A loop glycine, hydrogen-bonded backbone to backbone with a nanobody, distinguishes the modelled binding site on MJ1618, an uncharacterized protein from Methanocaldococcus jannaschii. All structures and binding outcomes described here are computed, not measured.

Target sequence: MITMKIIKTEYDKIKPYITKDGSIIRELLHPNIYKGVKQSLAEAIVPVGSKTLLHKHYTSEEIYYILEGRGLMTLDNEKFEVKKGDTIYIPPKTPHKIENIGNVPLKILCCSYPPYSHEDTEILE

Starting nanobody: QVQLVESGGGMVQPGGSLRLSCAASGFTSDNSFESWVRRAPGKGPEWVSVIVIKSDPKSYADSVEGRFTISRDNAKNTLYLQMNSLKPEDTALYYCARYIYDGGDSRAYWGQGTQVTVSS

Structure prediction before any mutation:
């Protein structure tokens, strides 16, 4: 018989924190709470008129999925607009930031493998 | 029907202080955050400060950190921005915004704005 450990998080029970750039972050799933998971998933909300700081991850790759709003993505030397339903792949060691260019919150799901960590992250501005 | 009403703007000399208020009415969800956003002449929106309702985390743009303080009176459903040591570059139309983040689509609500003018 195979016994599966069920790991489910509930959005309303996750306490958000705010980054220096004003983004509101909920860590929806992270190994700091559920040891053994190999990925992390976070929701980031970038307020109107704000942008994330330019940064990179030494080891992690990321996927951004745009849940709501419109953004201007900087990825390495390229800038391009993103909107609801878009998916962006961010390789390791690749400078990136995203700016809210709309009039509603910019909501992003951020999946990271290996899991996101501050130690793996270098702020470039 | 939901409504956000800003007040407290005006003219002030450099170094002066103003306190902005944003009275919210008709909202049924506290699962939200509120923000101050300003728009200077000829410029796009610039985020000033944000607060998460009921959880009390807050943050400030670098340009205002140490001079501005965001706060809420949750009983009155009123958002505040205390602005000290005002500079000419703080001149702008200041908006409060409320963002609701449950129920599928994000919904953003805006006030009409209150003018802050800082000049000699």
């Amino acid at each position: 018989m195979i016994t599966m450990k069920i790991i489910k998080t509930e959005y309303d029970k996750i306490k958000p924190y705010i980054t220096k750039d004003g983004s509101i972050i909920r860590e929806l799933l992270h190994p700091n709470i559920y040891k053994g998971v190999k990925q992390s998933l976070a929701e980031a909300i970038v307020p109107v008129g704000s942008k994330t700081l330019l940064h990179k991850h030494y080891t992690s790759e990321e996927i951004y999925y745009i849940l709501e709003g419109r953004g201007l993505m900087t990825l390495d030397n390229e800038k391009f607009e993103v909107k609801k339903g878009d998916t962006i792949y961010i390789p390791p060691k690749t400078p990136h930031k995203i700016e809210n260019i709309g009039n509603v919150p910019l909501k992003i799901l951020c999946c990271s493998y290996p899991p996101y960590s501050h130690e793996d992250t270098e702020i470039l501005e | 029907q939901v409504q956000l009403v800003e007040s407290g703007g005006g003219m002030v000399q450099p170094g002066g202080s103003l306190r902005l208020s944003c009275a919210a009415s008709g909202f049924t969800s506290d699962n939200s955050f509120e923000s101050w956003v300003r728009r200077a002449p000829g410029k796009g929106p610039e985020w000033v400060s944000v607060i998460v309702i009921k959880s009390d985390p807050k943050s400030y743009a670098d340009s205002v950190e140490g001079r501005f303080t965001i706060s809420r009176d949750n009983a009155k459903n009123t958002l505040y921005l205390q602005m000290n040591s005002l500079k000419p570059e703080d001149t702008a139309l200041y908006y409060c915004a409320r963002y609701i983040y449950d129920g599928g689509d994000s919904r953003a609500y805006w006030g009409q704005g209150t003018q802050v003018t800082v000049s000699s």

Numbering is sequential along each chain and follows no antibody scheme. Each mutant is built on and compared with the baseline, the best design up to that point.

Asp102Arg, in CDR3, is predicted to impair binding and is dropped. Neither side chain holds a steady contact with the target. Binder Ala108 leaves target Val104 while other contacts form, so the cause is unclear.

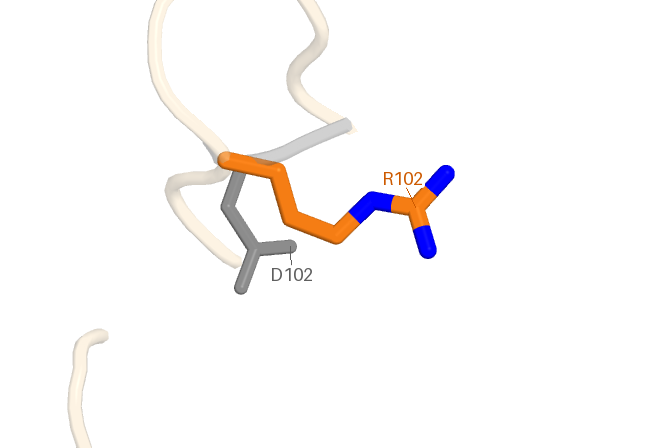
Asp102Arg, with the old side chain gray and the new one orange; target residues, blue in close-ups, are too distant to appear here. Throughout, dashed lines are the polar contacts of just the one model drawn; the text goes by what most predictions agree on, which may be fewer bonds.

Val52Leu + Ser106Gly is favored by the calculation and becomes the baseline. In CDR2, leucine keeps valine's packing against target Ile18 and Ile24 and also reaches Pro16. CDR3 position 106 only grazes the target before and after. Fuller coverage of the hydrophobic patch is a plausible cause, although neither mutation is tested alone.

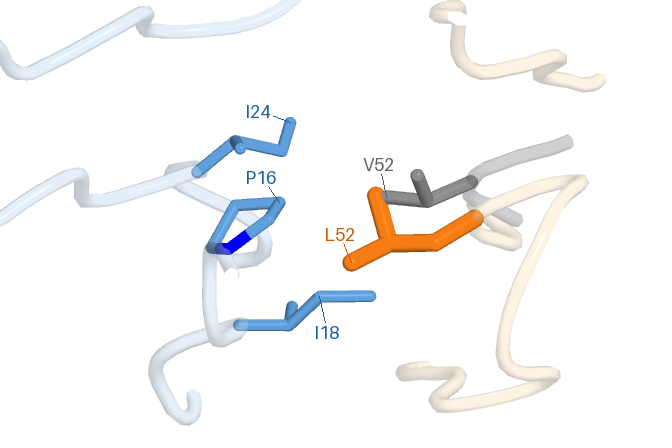
Val52Leu with target Pro16, Ile18 and Ile24.

With Tyr99Leu + Tyr101Trp, predicted affinity falls sharply, and the baseline stands. In CDR3, Tyr99 had rested on target Ile45 and Pro105, and Tyr101 on target Tyr11, Arg26 and Ile45. The mutant cannot be placed reliably on the target, leaving no new contacts to interpret.

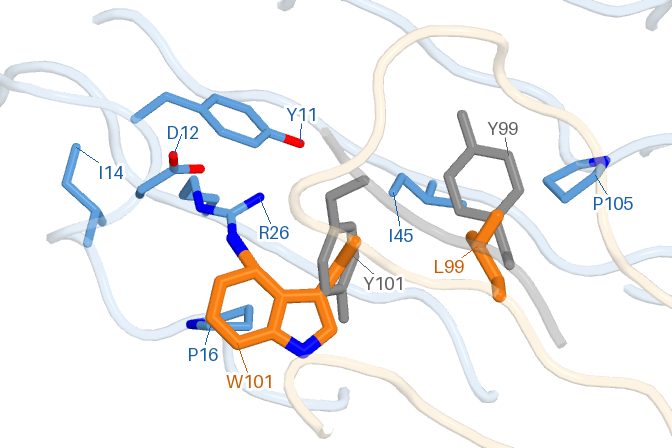
Tyr99Leu + Tyr101Trp with target residues including Tyr11, Arg26, Ile45 and Pro105.

Gly104Glu underperforms in silico and is discarded. This CDR3 glycine hydrogen-bonds through its backbone to target Lys107, whereas glutamate merely brushes target Glu68. Binder Leu52 also loses target Pro16 and Ile24, suggesting that a larger residue with less backbone freedom shifts how the nanobody sits.

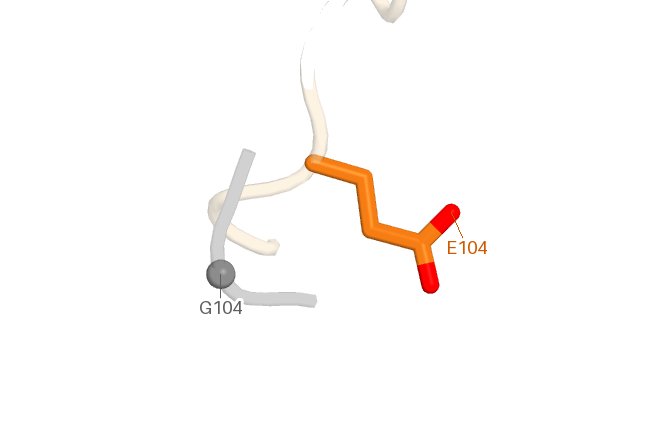
Gly104Glu, with the previous binder superimposed on the new pose.

Asn31Asp, in CDR1, leaves predicted binding about the same and is not retained. Asparagine's hydrogen bond to target Asp12 gives way to a salt bridge with target Arg26. The new carboxylate remains near Asp12, so repulsion may cancel the attraction.

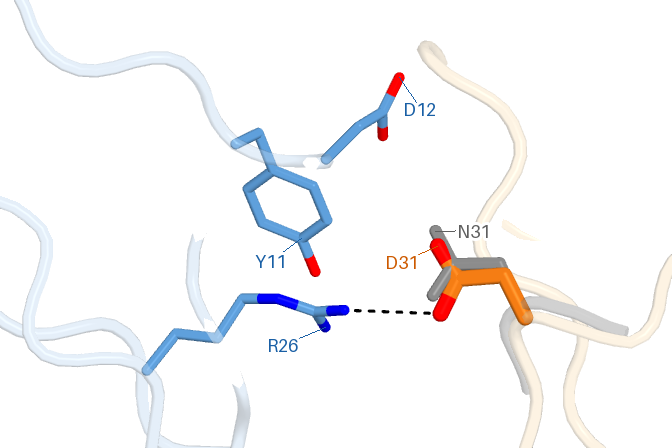
Asn31Asp with target Tyr11, Asp12 and Arg26.

The calculation strongly disfavors Tyr99Met + Gly106Asn, and neither mutation is kept. Methionine preserves tyrosine's packing against target Ile45 and Pro105, and both new residues engage target Lys107. However, binder Tyr101 stops packing against target Tyr11 and Ile45. The Tyr99 ring may help organize CDR3, but Asn106 could also be responsible.

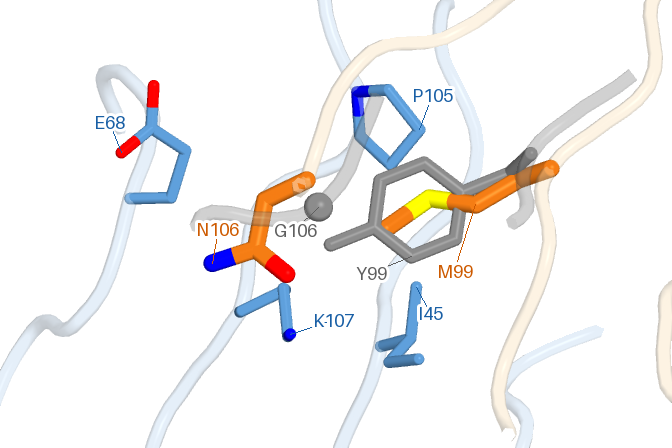
Tyr99Met + Gly106Asn with target Ile45, Glu68, Pro105 and Lys107.

Leu52Phe + Tyr101Asp is predicted to diminish binding and is set aside. Phenylalanine touches the same residues as leucine. Binder Asp101 forms salt bridges with target Arg26 and Lys107, but gives up target Ile45 and lies near the like-charged Glu43. Lost packing and repulsion may outweigh the bridges, though phenylalanine's bulk could contribute.

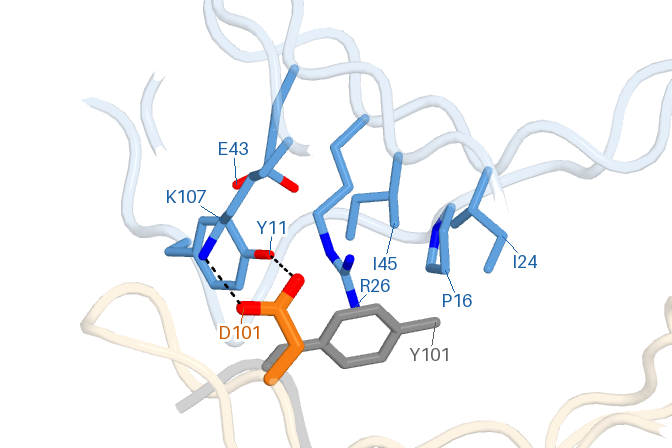
Tyr101Asp with target residues including Tyr11, Arg26, Glu43, Ile45 and Lys107.

Asp56Gly + Gly106Ser is roughly neutral in silico, so the baseline holds. CDR2 position 56 has no lasting target contact in either form. The restored serine hydrogen-bonds to target Glu68, a gain perhaps offset as binder Asn31 loses target Asp12 and binder Tyr101 loses target Tyr11.

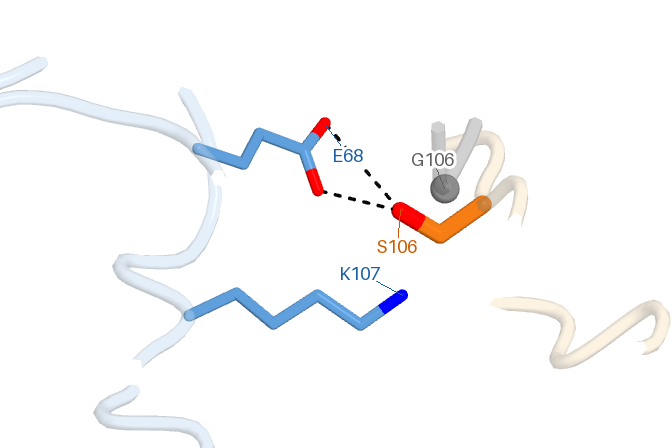
Gly106Ser with target Glu68 and Lys107.

Predicted affinity hardly moves with Tyr101Phe + Gly106Ser, which is not adopted. Phenylalanine retains the packing against target Tyr11, Arg26 and Ile45 and adds Ile24, suggesting that the tyrosine hydroxyl is dispensable. Serine bonds to target Glu68 and lies against Pro105, with no net benefit for the pair.

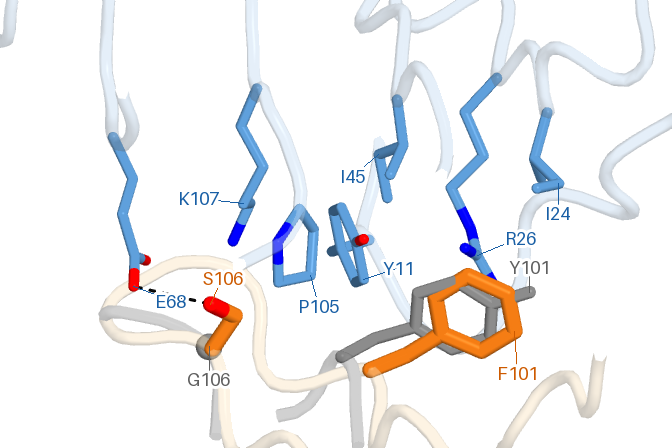
Tyr101Phe + Gly106Ser with target Tyr11, Ile24, Arg26, Ile45, Glu68, Pro105 and Lys107.

Tyr101Met + Asp102Arg is predicted to improve binding, and both mutations carry forward. Of tyrosine's partners, methionine keeps only target Ile45, while arginine just skims target Tyr11. These sparser contacts do not explain the gain. Asp102Arg alone was disfavored in the starting design, hinting that the benefit depends on Met101 or on the combination.

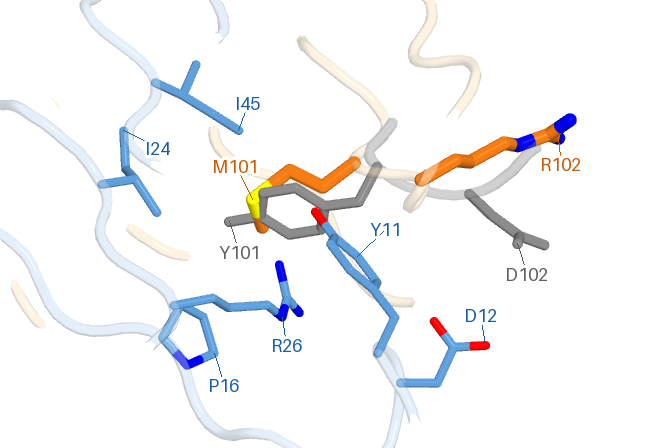
Tyr101Met + Asp102Arg with target residues including Tyr11, Asp12, Arg26 and Ile45.

Ser59Asn + Tyr99Ile underperforms badly in silico and is rejected. In CDR2, Ser59 bonds to the backbone of target Thr19 and Lys20, whereas asparagine holds only Thr19. In the current baseline, binder Tyr99 packs against target Ile45, Pro105 and Lys107 and hydrogen-bonds to Glu68 and Lys107. Isoleucine, shorter and without a hydroxyl, retains only Pro105. Either loss could matter.

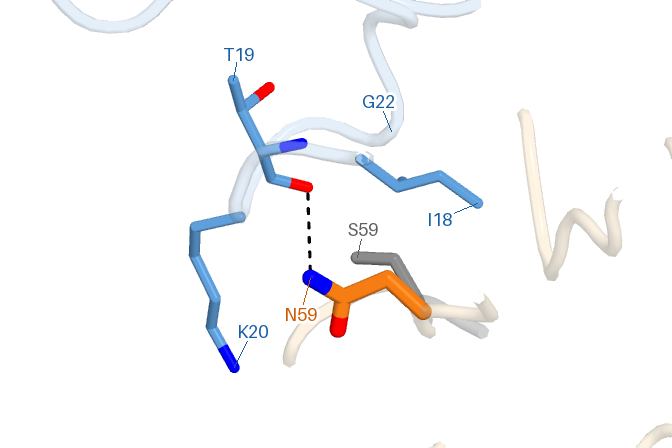
Ser59Asn with target Ile18, Thr19, Lys20 and Gly22.

Gly103Val + Asp105Asn probably lowers predicted affinity and is not kept. These CDR3 positions previously had no stable partners; valine now meets target Tyr11, and asparagine target Glu68. Meanwhile, binder Phe33 loses its packing with target Pro105, and binder Tyr99 with target Lys107, so the additions may displace more useful contacts.

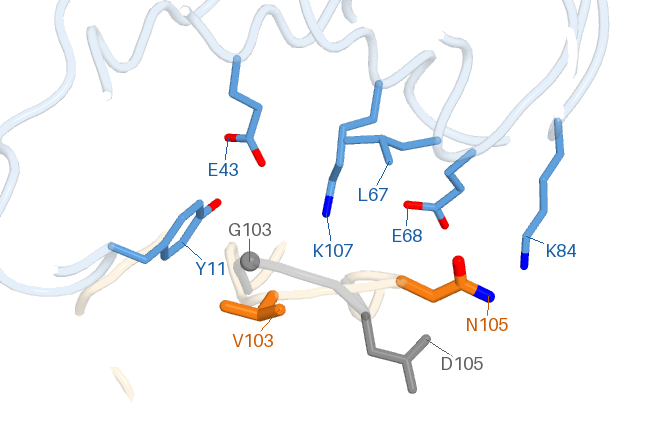
Gly103Val + Asp105Asn with target residues including Tyr11, Glu68 and Lys107.

Pro57Gln is predicted to boost binding and enters the baseline. The CDR2 proline touched only target Ile18. Glutamine lies against target Tyr17 and Ile18 and hydrogen-bonds to the backbone of Pro16 and Ile18. Its amide can both donate and accept hydrogen bonds, which likely suits this accessible stretch of main chain. Binder Gly104 also regains its backbone bond to target Lys107.

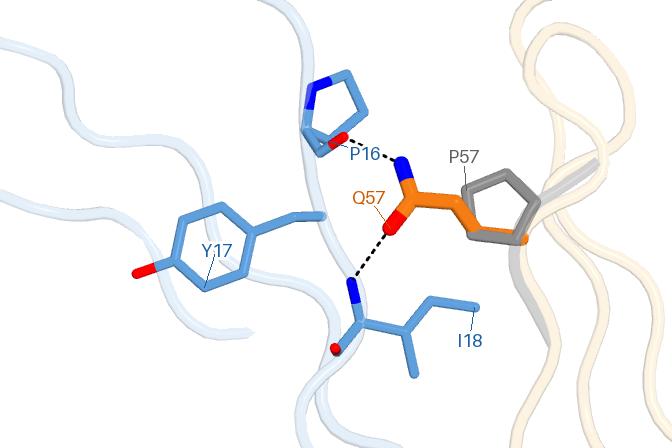
Pro57Gln with target Pro16, Tyr17 and Ile18.

Lys54Asp makes no appreciable difference to predicted binding, and lysine stays. Neither residue at this CDR2 position engages the target consistently, which may explain why charge reversal is tolerated.

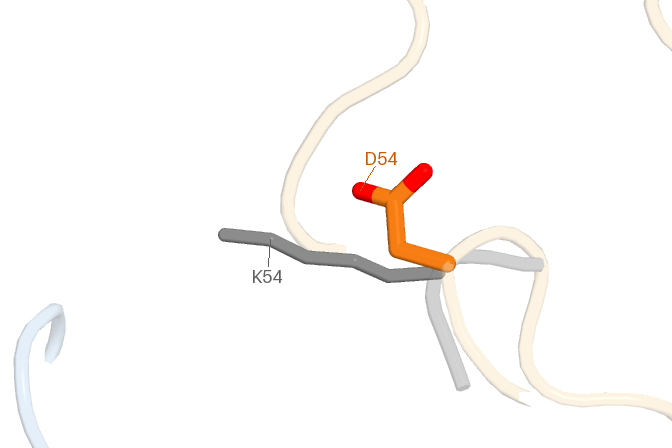
Lys54Asp, with no target residue near enough to draw.

For Lys54Asp + Ile100Val, predicted affinity falls, and the baseline is unchanged. Neither position makes steady target contact, but the neutrality of Lys54Asp alone implicates Ile100Val. The adjacent binder Tyr99 loses its hydrogen bonds to target Glu68 and Lys107, suggesting that Ile100 supports the interface indirectly by positioning CDR3.

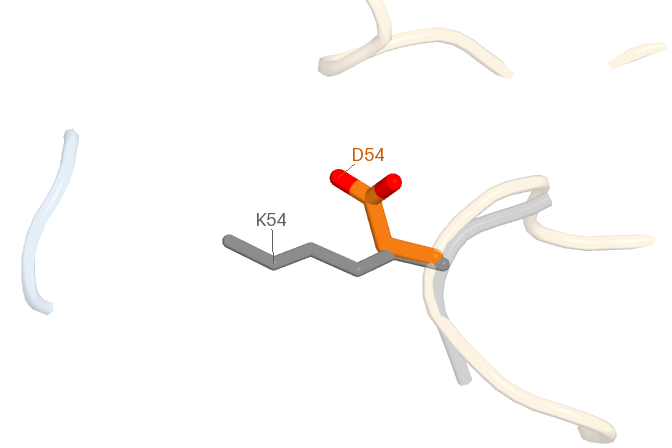
Lys54Asp in the double mutant, with no target residue in range.

Arg102Ala + Gly103Tyr is disfavored by the calculation and goes no further. Alanine keeps arginine's backbone bond to target Lys107 and adds another to target Tyr11. The new tyrosine packs against Tyr11, which glycine scarcely reached. Binder Tyr99, however, loses its packing with target Glu68 and Lys107, possibly the price of accommodating the new ring.

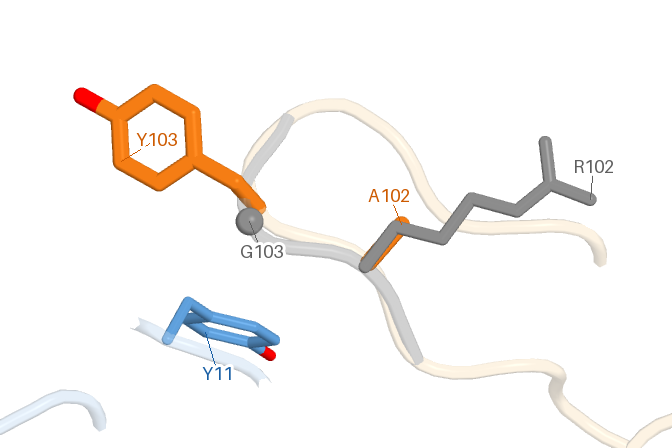
Arg102Ala + Gly103Tyr with target Tyr11.

Val50Met + Arg102Leu is predicted to impair binding severely and is discarded. In CDR2, methionine adds target Ile24 to valine's contacts with Ile18 and Gly22. Leucine trades the backbone bond to target Lys107 for packing against Tyr11 and Asp12, and binder Ser59 loses its bond to target Lys20. Added hydrophobic bulk may disturb these polar contacts, but the mutations' effects cannot be separated.

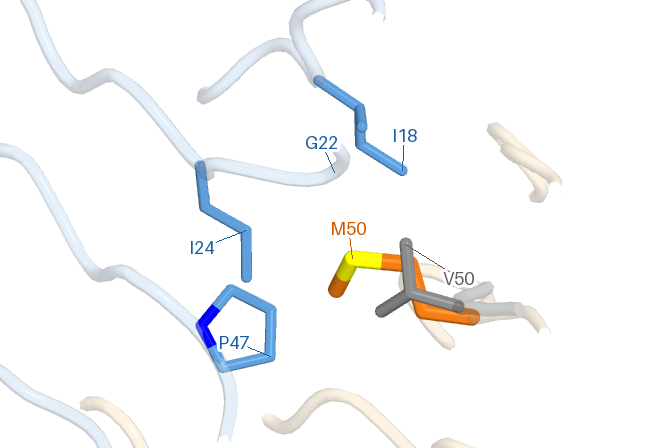
Val50Met with target Ile18, Gly22, Ile24 and Pro47.

The best design overall carries Val52Leu + Pro57Gln + Tyr101Met + Asp102Arg + Ser106Gly. It far outperforms the starting nanobody in silico, and its interface is predicted with confidence.

Final sequence: QVQLVESGGGMVQPGGSLRLSCAASGFTSDNSFESWVRRAPGKGPEWVSVILIKSDQKSYADSVEGRFTISRDNAKNTLYLQMNSLKPEDTALYYCARYIMRGGDGRAYWGQGTQVTVSS

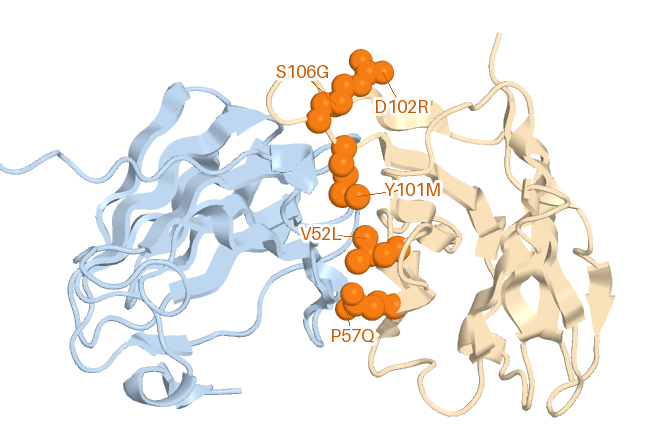
The final complex, with the target pale blue, the binder pale orange and side chains that differ from the start as orange spheres.

Against this target, the predictions favor hydrophobic packing combined with hydrogen bonds to the target backbone. Binder Trp47 covers the target loops around Gly22 and Gly49 and pairs with the Gly49 backbone. Binder Phe33 rests on target Ile24, Ile45 and Pro105, binder Trp110 meets target Val48, and binder Glu65 forms a salt bridge with target Lys20. These positions are never varied, so their importance is inferred from contacts alone.

In CDR2, the favored arrangement places medium-sized aliphatic side chains, Val50 and Leu52, around target Ile18, with polar Gln57 and Ser59 bonding to the nearby target backbone. In CDR3, it keeps Tyr99, which offers both a ring and a hydroxyl to target Glu68 and Lys107. Every mutant replacing this tyrosine fares far worse, although each carries another mutation. The calculations also favor retaining Ile100, an uncharged side chain such as methionine at 101 against target Ile45, and glycines at 103 and 104, with the backbone of binder residues 102 and 104 bonding to target Lys107.

The predictions argue against acidic residues at binder positions 101 and 104 and, more tentatively, against extra bulk at 50 or 103. New contacts tend to bring no predicted benefit when they come at the expense of those made by binder Tyr99 or Ser59.